Scientist: The target is an Hpt domain-containing protein from Thalassospira lucentensis: MGLLDRSRFDEMSSALGKDQFAMLIELLPASYQEERAKILKAIEDKDHETFHRAAHTIKGMAGNMAAEDLAEYARSLETYDGAFDEEVHASIAELDRLNEQTVAAMHAALRG

The starting antibody Fv, numbered sequentially along each chain, is: VH: EVQLVESGGGLIQPGGSLRLSCAASGLYDWLVLDSWVRQAPGKGLEWVSVILGDFLIFYADSVKGRFTISRDNSKNTLYLQMNSLRAEDTAVYYCARINKKFHSWGQGTLVTVSS VL: DIQMTQSPSSLSASVGDRVTITCQASQDVKNNLNWYQQKPGKAPKLLIYDAKKLQTGVPSRFSGSGSGTDFTFTISSLQPEDIATYYCQQFNVPRQTFGQGTRLEIK

A model of the two together, with the target as the first chain:
Amino acid sequence: MGLLDRSRFDEMSSALGKDQFAMLIELLPASYQEERAKILKAIEDKDHETFHRAAHTIKGMAGNMAAEDLAEYARSLETYDGAFDEEVHASIAELDRLNEQTVAAMHAALRG
Amino acid sequence: EVQLVESGGGLIQPGGSLRLSCAASGLYDWLVLDSWVRQAPGKGLEWVSVILGDFLIFYADSVKGRFTISRDNSKNTLYLQMNSLRAEDTAVYYCARINKKFHSWGQGTLVTVSS
Amino acid sequence: DIQMTQSPSSLSASVGDRVTITCQASQDVKNNLNWYQQKPGKAPKLLIYDAKKLQTGVPSRFSGSGSGTDFTFTISSLQPEDIATYYCQQFNVPRQTFGQGTRLEIK
Repeated sequence: MGLLDRSRFDEMSSALGKDQFAMLIELLPASYQEERAKILKAIEDKDHETFHRAAHTIKGMAGNMAAEDLAEYARSLETYDGAFDEEVHASIAELDRLNEQTVAAMHAALRG
Repeated sequence: EVQLVESGGGLIQPGGSLRLSCAASGLYDWLVLDSWVRQAPGKGLEWVSVILGDFLIFYADSVKGRFTISRDNSKNTLYLQMNSLRAEDTAVYYCARINKKFHSWGQGTLVTVSS
Repeated sequence: DIQMTQSPSSLSASVGDRVTITCQASQDVKNNLNWYQQKPGKAPKLLIYDAKKLQTGVPSRFSGSGSGTDFTFTISSLQPEDIATYYCQQFNVPRQTFGQGTRLEIK
């Protein structure tokens, strides 16, 4: 419920180390773009299996970082079996927005 | 206190595959950073791979595409699947489990890649 | 990758001597640096973490200092059991890297 499970996020930061956790967060934009490129290629190729695997990876990364909303949205894409049409492109735009909001929230949470 | 025990090392020909296991004992802590580190004979320590959870995975460039790290949390066991092995992969392989509460290394398992 | 350079590569010292080993990072690693001791045939053992903090059970003759790119590991009074190879390791980024090691021997 929300961009971050704040209790889990703070627990991870404490256990792993604040600087180490911050560095993992700084790598998320590039990791996201890598999977996003696979999603776009999968849409072009009409390849549902690749689409599901890339969405699964985004779900896993988000879940591991306590990003509940992003993980849940990626989960909905992971099980998508419909046509690759304008609606799926709109869903990818929403995924982009949610990822940007999530990364911003993570940086804000590290500050306090 | 966590104890780590590596297994699965041995002699293999170039191009072959091996799977290393690292069994952890003690209390399970889901917030650990599990790593593989290797040391070629007479050489220094080289980081190989790290996993946090199921999906935050990083590899050294020298093994990317050939090695796969994974973890089975129900067995408290870390794995390293090594494919397309080369002579330069010959080393003692250590597993390490780290967070602010734990900093443990296994005893190592030897992998020899030779014709 | 962040390159870690240790100096010296090897050294020989007498029991009771003060021993200093340095480690230089190619990029700022803040205080995210560990020092390890490795004896022949054994796994590495953590001595110093977060650049300066002494791991539980490690004798107080071992210490670390520095931050950013320049780090120093010191043995204030060398003991015979300190014969080992010493490594620095940065963990500022997930792609952790080690220094090449410093072999310490007793004269």

Where is the site?

Colleague: It is mostly helical, covering target residues between Glu11 and Ser31, plus Met61, Asn64 and Met65. Every structure and binding change here is a computer prediction, not a lab measurement.

Scientist: What does heavy-chain p.Asn99Leu do in CDR-H3?

Colleague: The starting design has no reliable pose, so Asn99 has no contacts to describe. The variant comes out behind in the prediction. It also lacks a pose, leaving the result unexplained.

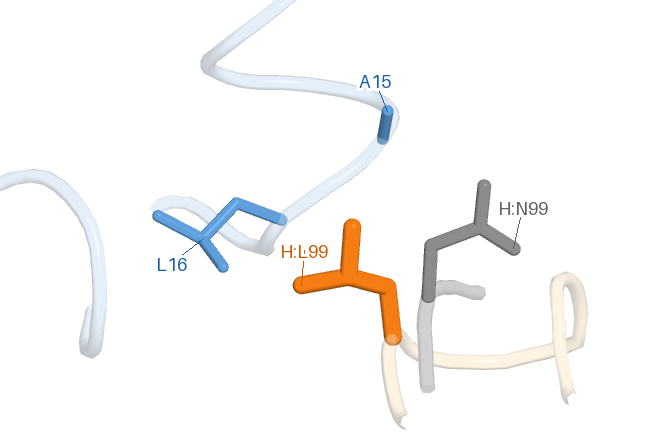
Heavy-chain p.Asn99Leu near target Ala15 and Leu16, with the old side chain gray, the new one orange and target residues blue. Here and below, any dashes link polar atoms that lie close in one sampled model; the text counts only contacts that most of the models share.

Scientist: And heavy-chain p.Trp30Ser and p.Leu31Ile in CDR-H1, with p.Lys100Arg in CDR-H3?

Colleague: From that same unplaced start, this one comes out ahead in the prediction and becomes the parent. Ile31 rests against target Glu11, Met12, Ala15 and Leu16, Arg100 hydrogen-bonds backbone to backbone with target Ala15, and Ser30 makes no consistent contact. These anchors may settle the pose, but no single replacement can take the credit.

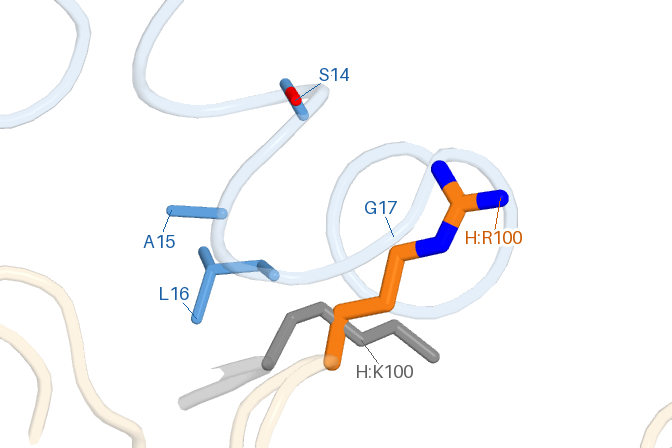
Heavy-chain p.Lys100Arg beside target Ser14, Ala15, Leu16 and Gly17.

Scientist: What about heavy-chain p.Leu33Ser with p.Arg100Lys?

Colleague: Leu33, in CDR-H1, lies against target Gln20 and Leu24, while Arg100 has that backbone bond. The pair comes out far behind in the prediction, with no dependable pose. Serine may remove useful nonpolar bulk, or lysine may support the loop less well.

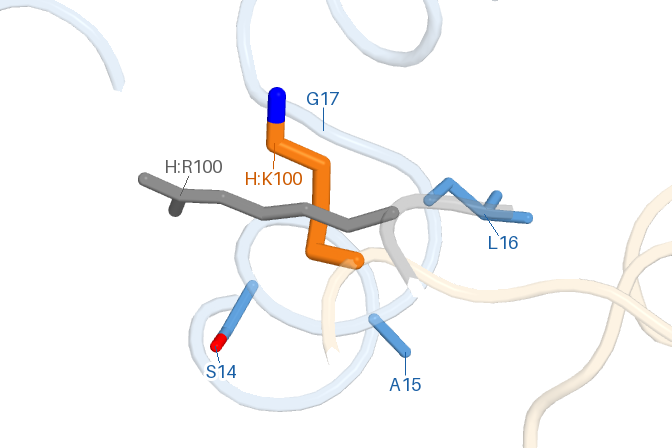
Heavy-chain p.Arg100Lys beside target Ser14, Ala15, Leu16 and Gly17.

Scientist: How does heavy-chain p.Asn99Leu fare on this parent?

Colleague: Here Asn99 touches target Leu16. In the prediction, leucine comes out behind, and the pose becomes uncertain. Perhaps the polar amide helps shape CDR-H3, though the contacts don't show this.

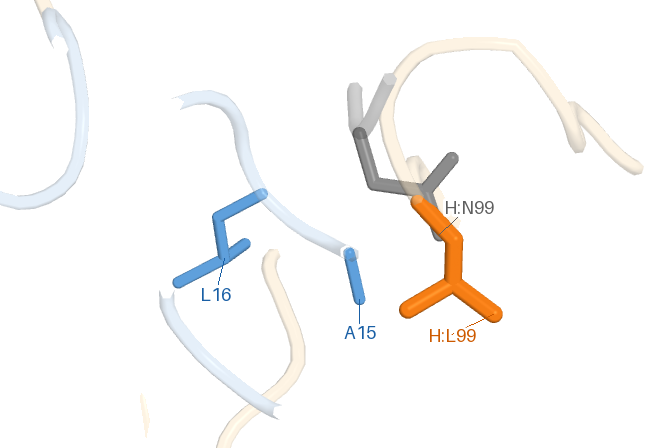
Heavy-chain p.Asn99Leu near target Ala15 and Leu16.

Scientist: And heavy-chain p.Ile31Lys with p.Gly53Asn?

Colleague: Ile31 covers target Glu11, Met12, Ala15 and Leu16, and Gly53, in CDR-H2, grazes target Asn64. This variant comes out behind in the prediction and has no clear placement. A charge may suit that largely nonpolar patch poorly, or asparagine may crowd the loop.

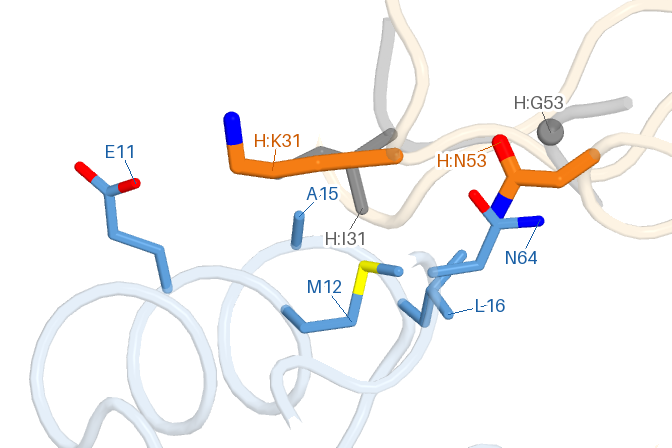
Heavy-chain p.Ile31Lys and p.Gly53Asn with target Glu11, Met12, Ala15, Leu16 and Asn64.

Scientist: What happens with heavy-chain p.Asp54Ser and p.Leu56Val in CDR-H2?

Colleague: Asp54 brushes target Asn64, and Leu56 sits against target Leu24, Met61 and Met65. Together the replacements come out ahead in the prediction, and both are kept. Ser54 hydrogen-bonds to Asn64, while heavy-chain Leu52 loses its backbone bond there. Val56 has no stable contact, but heavy-chain Arg100 gains packing against target Ala15 and Gly17. Smaller side chains may let the loop sit more comfortably.

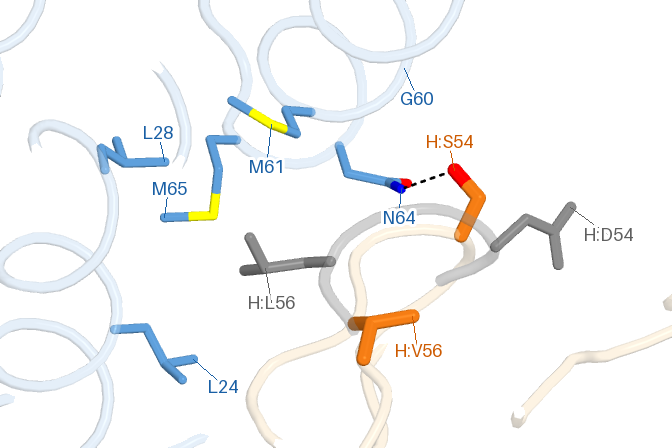
Heavy-chain p.Leu56Val and p.Asp54Ser with target Leu24, Met61, Asn64 and Met65.

Scientist: And heavy-chain p.Leu33Ser with p.Phe55Glu?

Colleague: Leu33 touches target Gln20, and Phe55, in CDR-H2, lies on target Leu28, Met61 and Met65. The prediction has this variant coming out far behind, without a trustworthy pose. Burying a carboxylate among those hydrophobic side chains is probably costly, though Ser33 may share the blame.

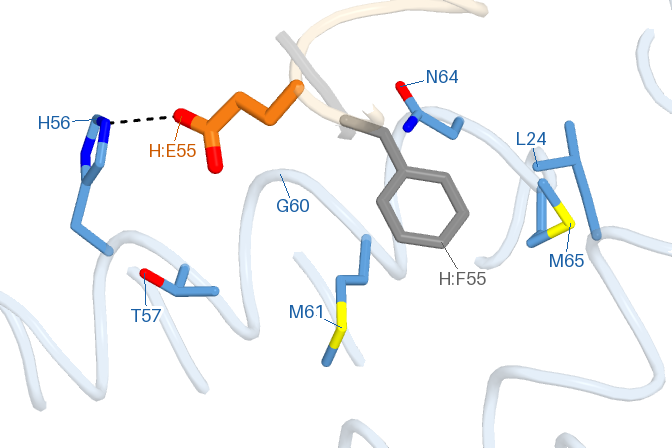
Heavy-chain p.Phe55Glu near target Leu24, Met61, Asn64 and Met65.

Scientist: What about heavy-chain p.Phe55Trp alone?

Colleague: Starting from the same phenylalanine contacts, tryptophan comes out ahead in the prediction and joins the parent. It retains them and adds target Leu24, Leu27 and Ser31, so the larger ring likely fills this hydrophobic surface better. The pose shifts: heavy-chain Ser30 hydrogen-bonds to target Glu11, Val56 reaches target Leu24, Ile31 trades target Glu11 and Ala15 for Phe21, and Leu33 leaves target Gln20.

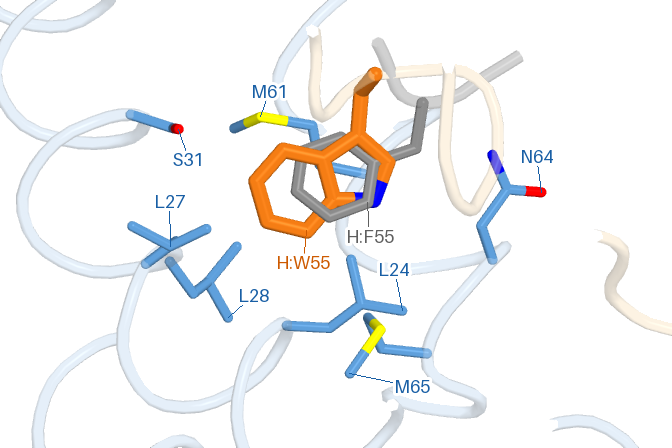
Heavy-chain p.Phe55Trp among target Leu24, Leu27, Leu28, Ser31, Met61 and Met65.

Scientist: How about heavy-chain p.Leu33Glu with p.Leu52Arg?

Colleague: Leu33 skims target Leu16, while Leu52, in CDR-H2, nestles against target Leu16 and Leu24. This combination comes out far behind in the prediction. The antibody sits elsewhere, with Arg52 hydrogen-bonding to target Tyr80 and forming a salt bridge with Asp85, and Glu33 grazing target Gly82 and Ala83. The original leucine-rich surface probably tolerates these charges poorly.

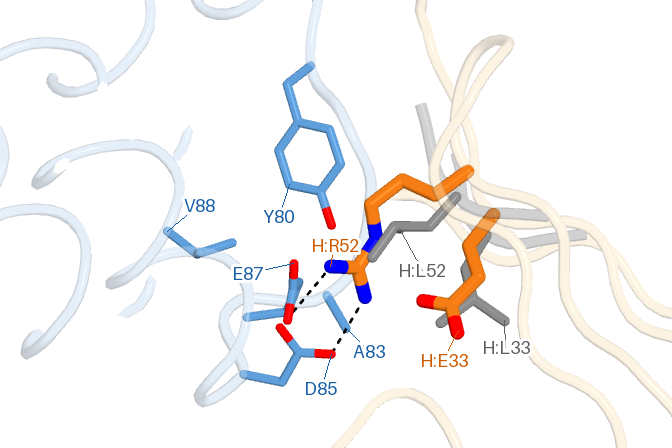
Heavy-chain p.Leu52Arg and p.Leu33Glu near target Tyr80, Ala83 and Asp85, with the old binder laid onto the new pose.

Scientist: And heavy-chain p.Gly53Ala?

Colleague: Gly53 now makes a backbone hydrogen bond to target Asn64. With alanine, the design comes out ahead in the prediction, giving a new parent. Ala53 meets target Leu24, and its methyl may fill a small gap or stiffen the loop. The gain comes despite heavy-chain Phe58 leaving target Leu27 and light-chain Lys30 losing its salt bridge to target Asp19.

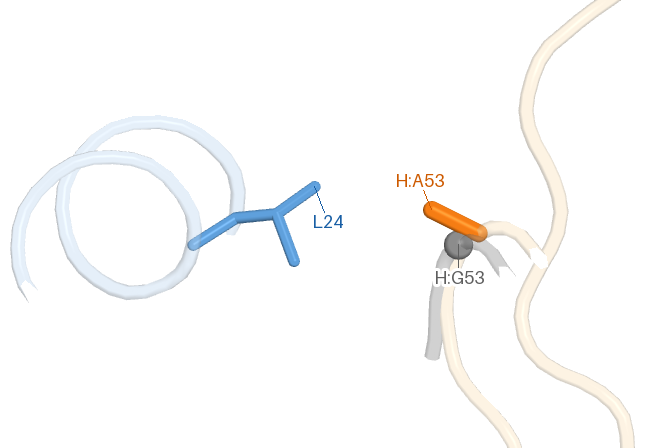
Heavy-chain p.Gly53Ala beside target Leu24.

Scientist: What does light-chain p.Phe91Met do in CDR-L3?

Colleague: Phe91 leans on target Gln20 and hydrogen-bonds to it through the backbone. Methionine comes out behind in the prediction. The bond survives but the packing goes, suggesting that a flat ring supports Gln20 better than a flexible chain. Light-chain Asn32 also loses its hydrogen bond to target Asp19, and heavy-chain Lys101 its salt bridge to target Glu11.

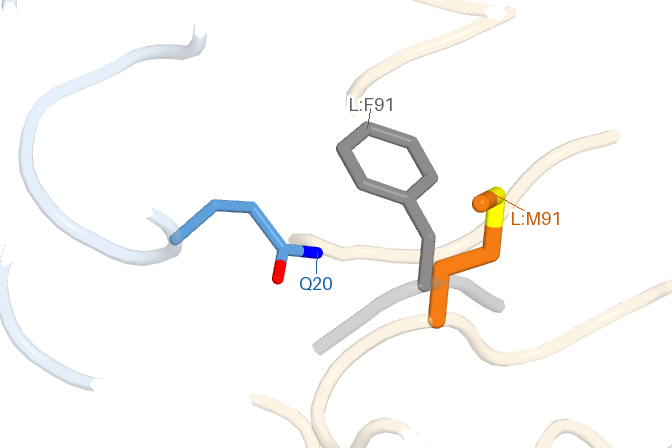
Light-chain p.Phe91Met beside target Gln20.

Scientist: And heavy-chain p.Ile31Tyr?

Colleague: Ile31 fits against target Met12, Leu16 and Phe21. In the prediction, this variant comes out behind. Tyrosine retains only Met12, and heavy-chain Ser30 and Lys101 both lose their links to target Glu11. The ring is probably too bulky for this spot.

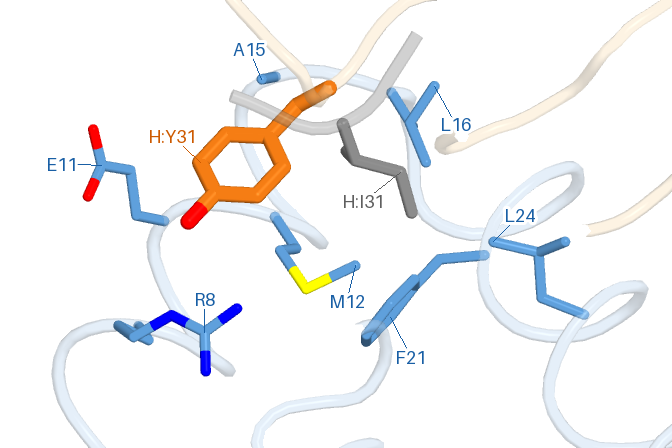
Heavy-chain p.Ile31Tyr near target Glu11, Met12, Leu16 and Phe21.

Scientist: What about heavy-chain p.Asn99Leu with p.Lys101Met?

Colleague: Both CDR-H3 residues touch target Ala15, and Lys101 has its salt bridge to target Glu11. The two together come out far behind in the prediction. The new side chains hardly reach Ala15, and heavy-chain Arg100 loses its packing on target Leu16 and Gly17, although heavy-chain Asp29 and Ser30 pick up target Arg8. Losing the charge pair plausibly hurts, but Leu99 is also unfavorable alone.

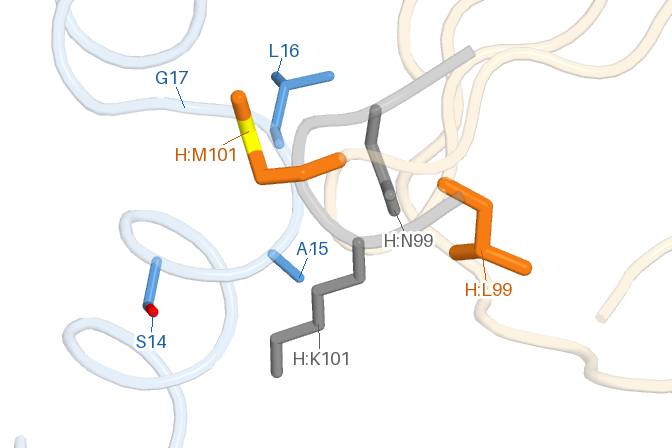
Heavy-chain p.Lys101Met and p.Asn99Leu near target Ala15, Leu16 and Gly17, with the old binder laid onto the new pose.

Scientist: And heavy-chain p.Ser54Gly?

Colleague: Ser54 by now only brushes target Asn64. Glycine comes out behind in the prediction. It brushes Asn64 too, so the local contacts explain little. A looser loop might account for losses elsewhere, including heavy-chain Ile31 against target Phe21 and the Lys101 salt bridge.

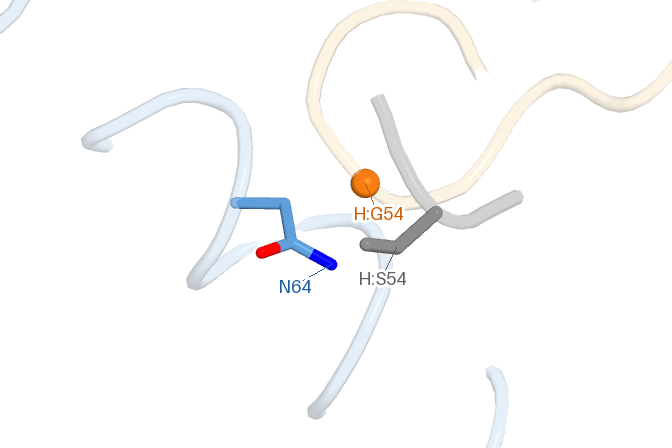
Heavy-chain p.Ser54Gly beside target Asn64.

Scientist: How do heavy-chain p.Ala53Ser and p.Val56Leu fare?

Colleague: Ala53 touches target Leu24, and Val56 touches Leu24 and Leu27. They yield a variant that comes out far behind in the prediction. Ser53 hydrogen-bonds to target Asn64, Leu56 just grazes target Met65, and the pose shifts, taking heavy-chain Trp55 off Leu24. The new bond apparently cannot repay the lost hydrophobic fit.

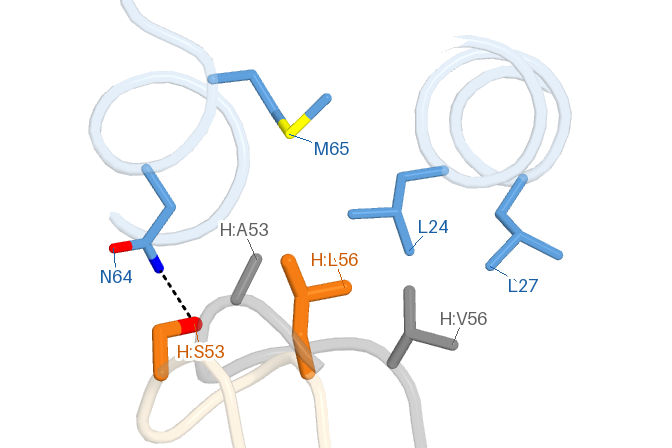
Heavy-chain p.Val56Leu and p.Ala53Ser with target Leu24, Leu27, Asn64 and Met65.

Scientist: And light-chain p.Lys30Arg with p.Pro94Phe?

Colleague: Lys30, in CDR-L1, scarcely reaches target Asp19, and Pro94, in CDR-L3, rests on target Met23. This pair comes out ahead in the prediction and is carried forward. Arg30 forms a salt bridge with Asp19, Phe94 spreads across target Gln20, Met23, Leu24 and Leu27, and heavy-chain Phe58 regains Leu27. Either the charge pairing or the wider hydrophobic cover could be responsible.

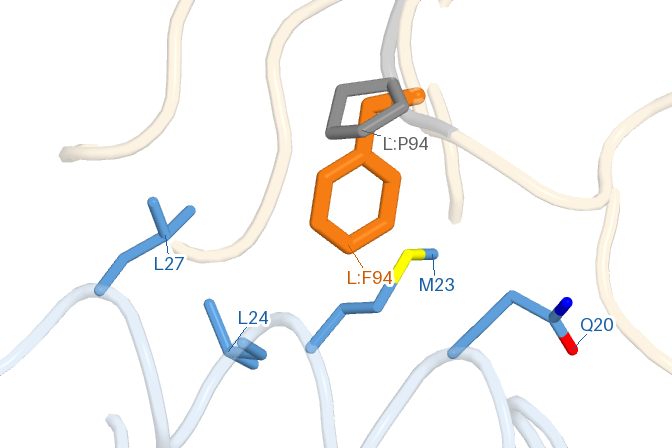
Light-chain p.Pro94Phe against target Gln20, Met23, Leu24 and Leu27.

Scientist: Which design is best overall?

Colleague: That last variant, which comes out far ahead of the start in the prediction and has a confidently modelled interface: VH: EVQLVESGGGLIQPGGSLRLSCAASGLYDSIVLDSWVRQAPGKGLEWVSVILASWVIFYADSVKGRFTISRDNSKNTLYLQMNSLRAEDTAVYYCARINRKFHSWGQGTLVTVSS VL: DIQMTQSPSSLSASVGDRVTITCQASQDVRNNLNWYQQKPGKAPKLLIYDAKKLQTGVPSRFSGSGSGTDFTFTISSLQPEDIATYYCQQFNVFRQTFGQGTRLEIK

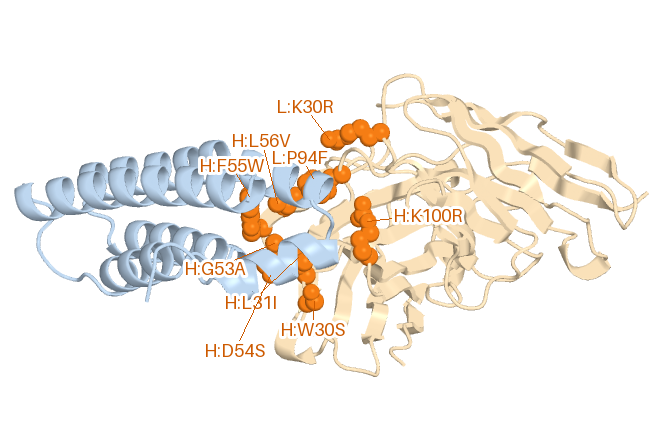
The final complex, with the target pale blue, the binder pale orange and side chains that differ from the start as orange spheres.

Scientist: So what does this target want from a binder?

Colleague: The predictions favor a hydrophobic center with polar edges. Heavy-chain position 55 wants a large aromatic, here tryptophan, over the target's Leu24, Leu27, Leu28, Met61 and Met65. Around it, the favored heavy chain has compact Ala53 and Val56, with aliphatic Ile31, Leu33 and Leu52 against target Leu16. Light-chain phenylalanines at 91 and 94 cover target Gln20, with Phe94 extending to Leu27.

At the edges, heavy-chain Ser30 and Lys101 engage target Glu11, heavy-chain Arg100 holds the target backbone at Ala15 and Leu16, and light-chain Arg30 and Asn32 meet target Asp19.

The predictions argue against tyrosine at heavy-chain 31, glycine at 54, leucine at 99 and methionine at light-chain 91. They also disfavor charged or small polar residues in the hydrophobic center, though that evidence comes only from combined replacements.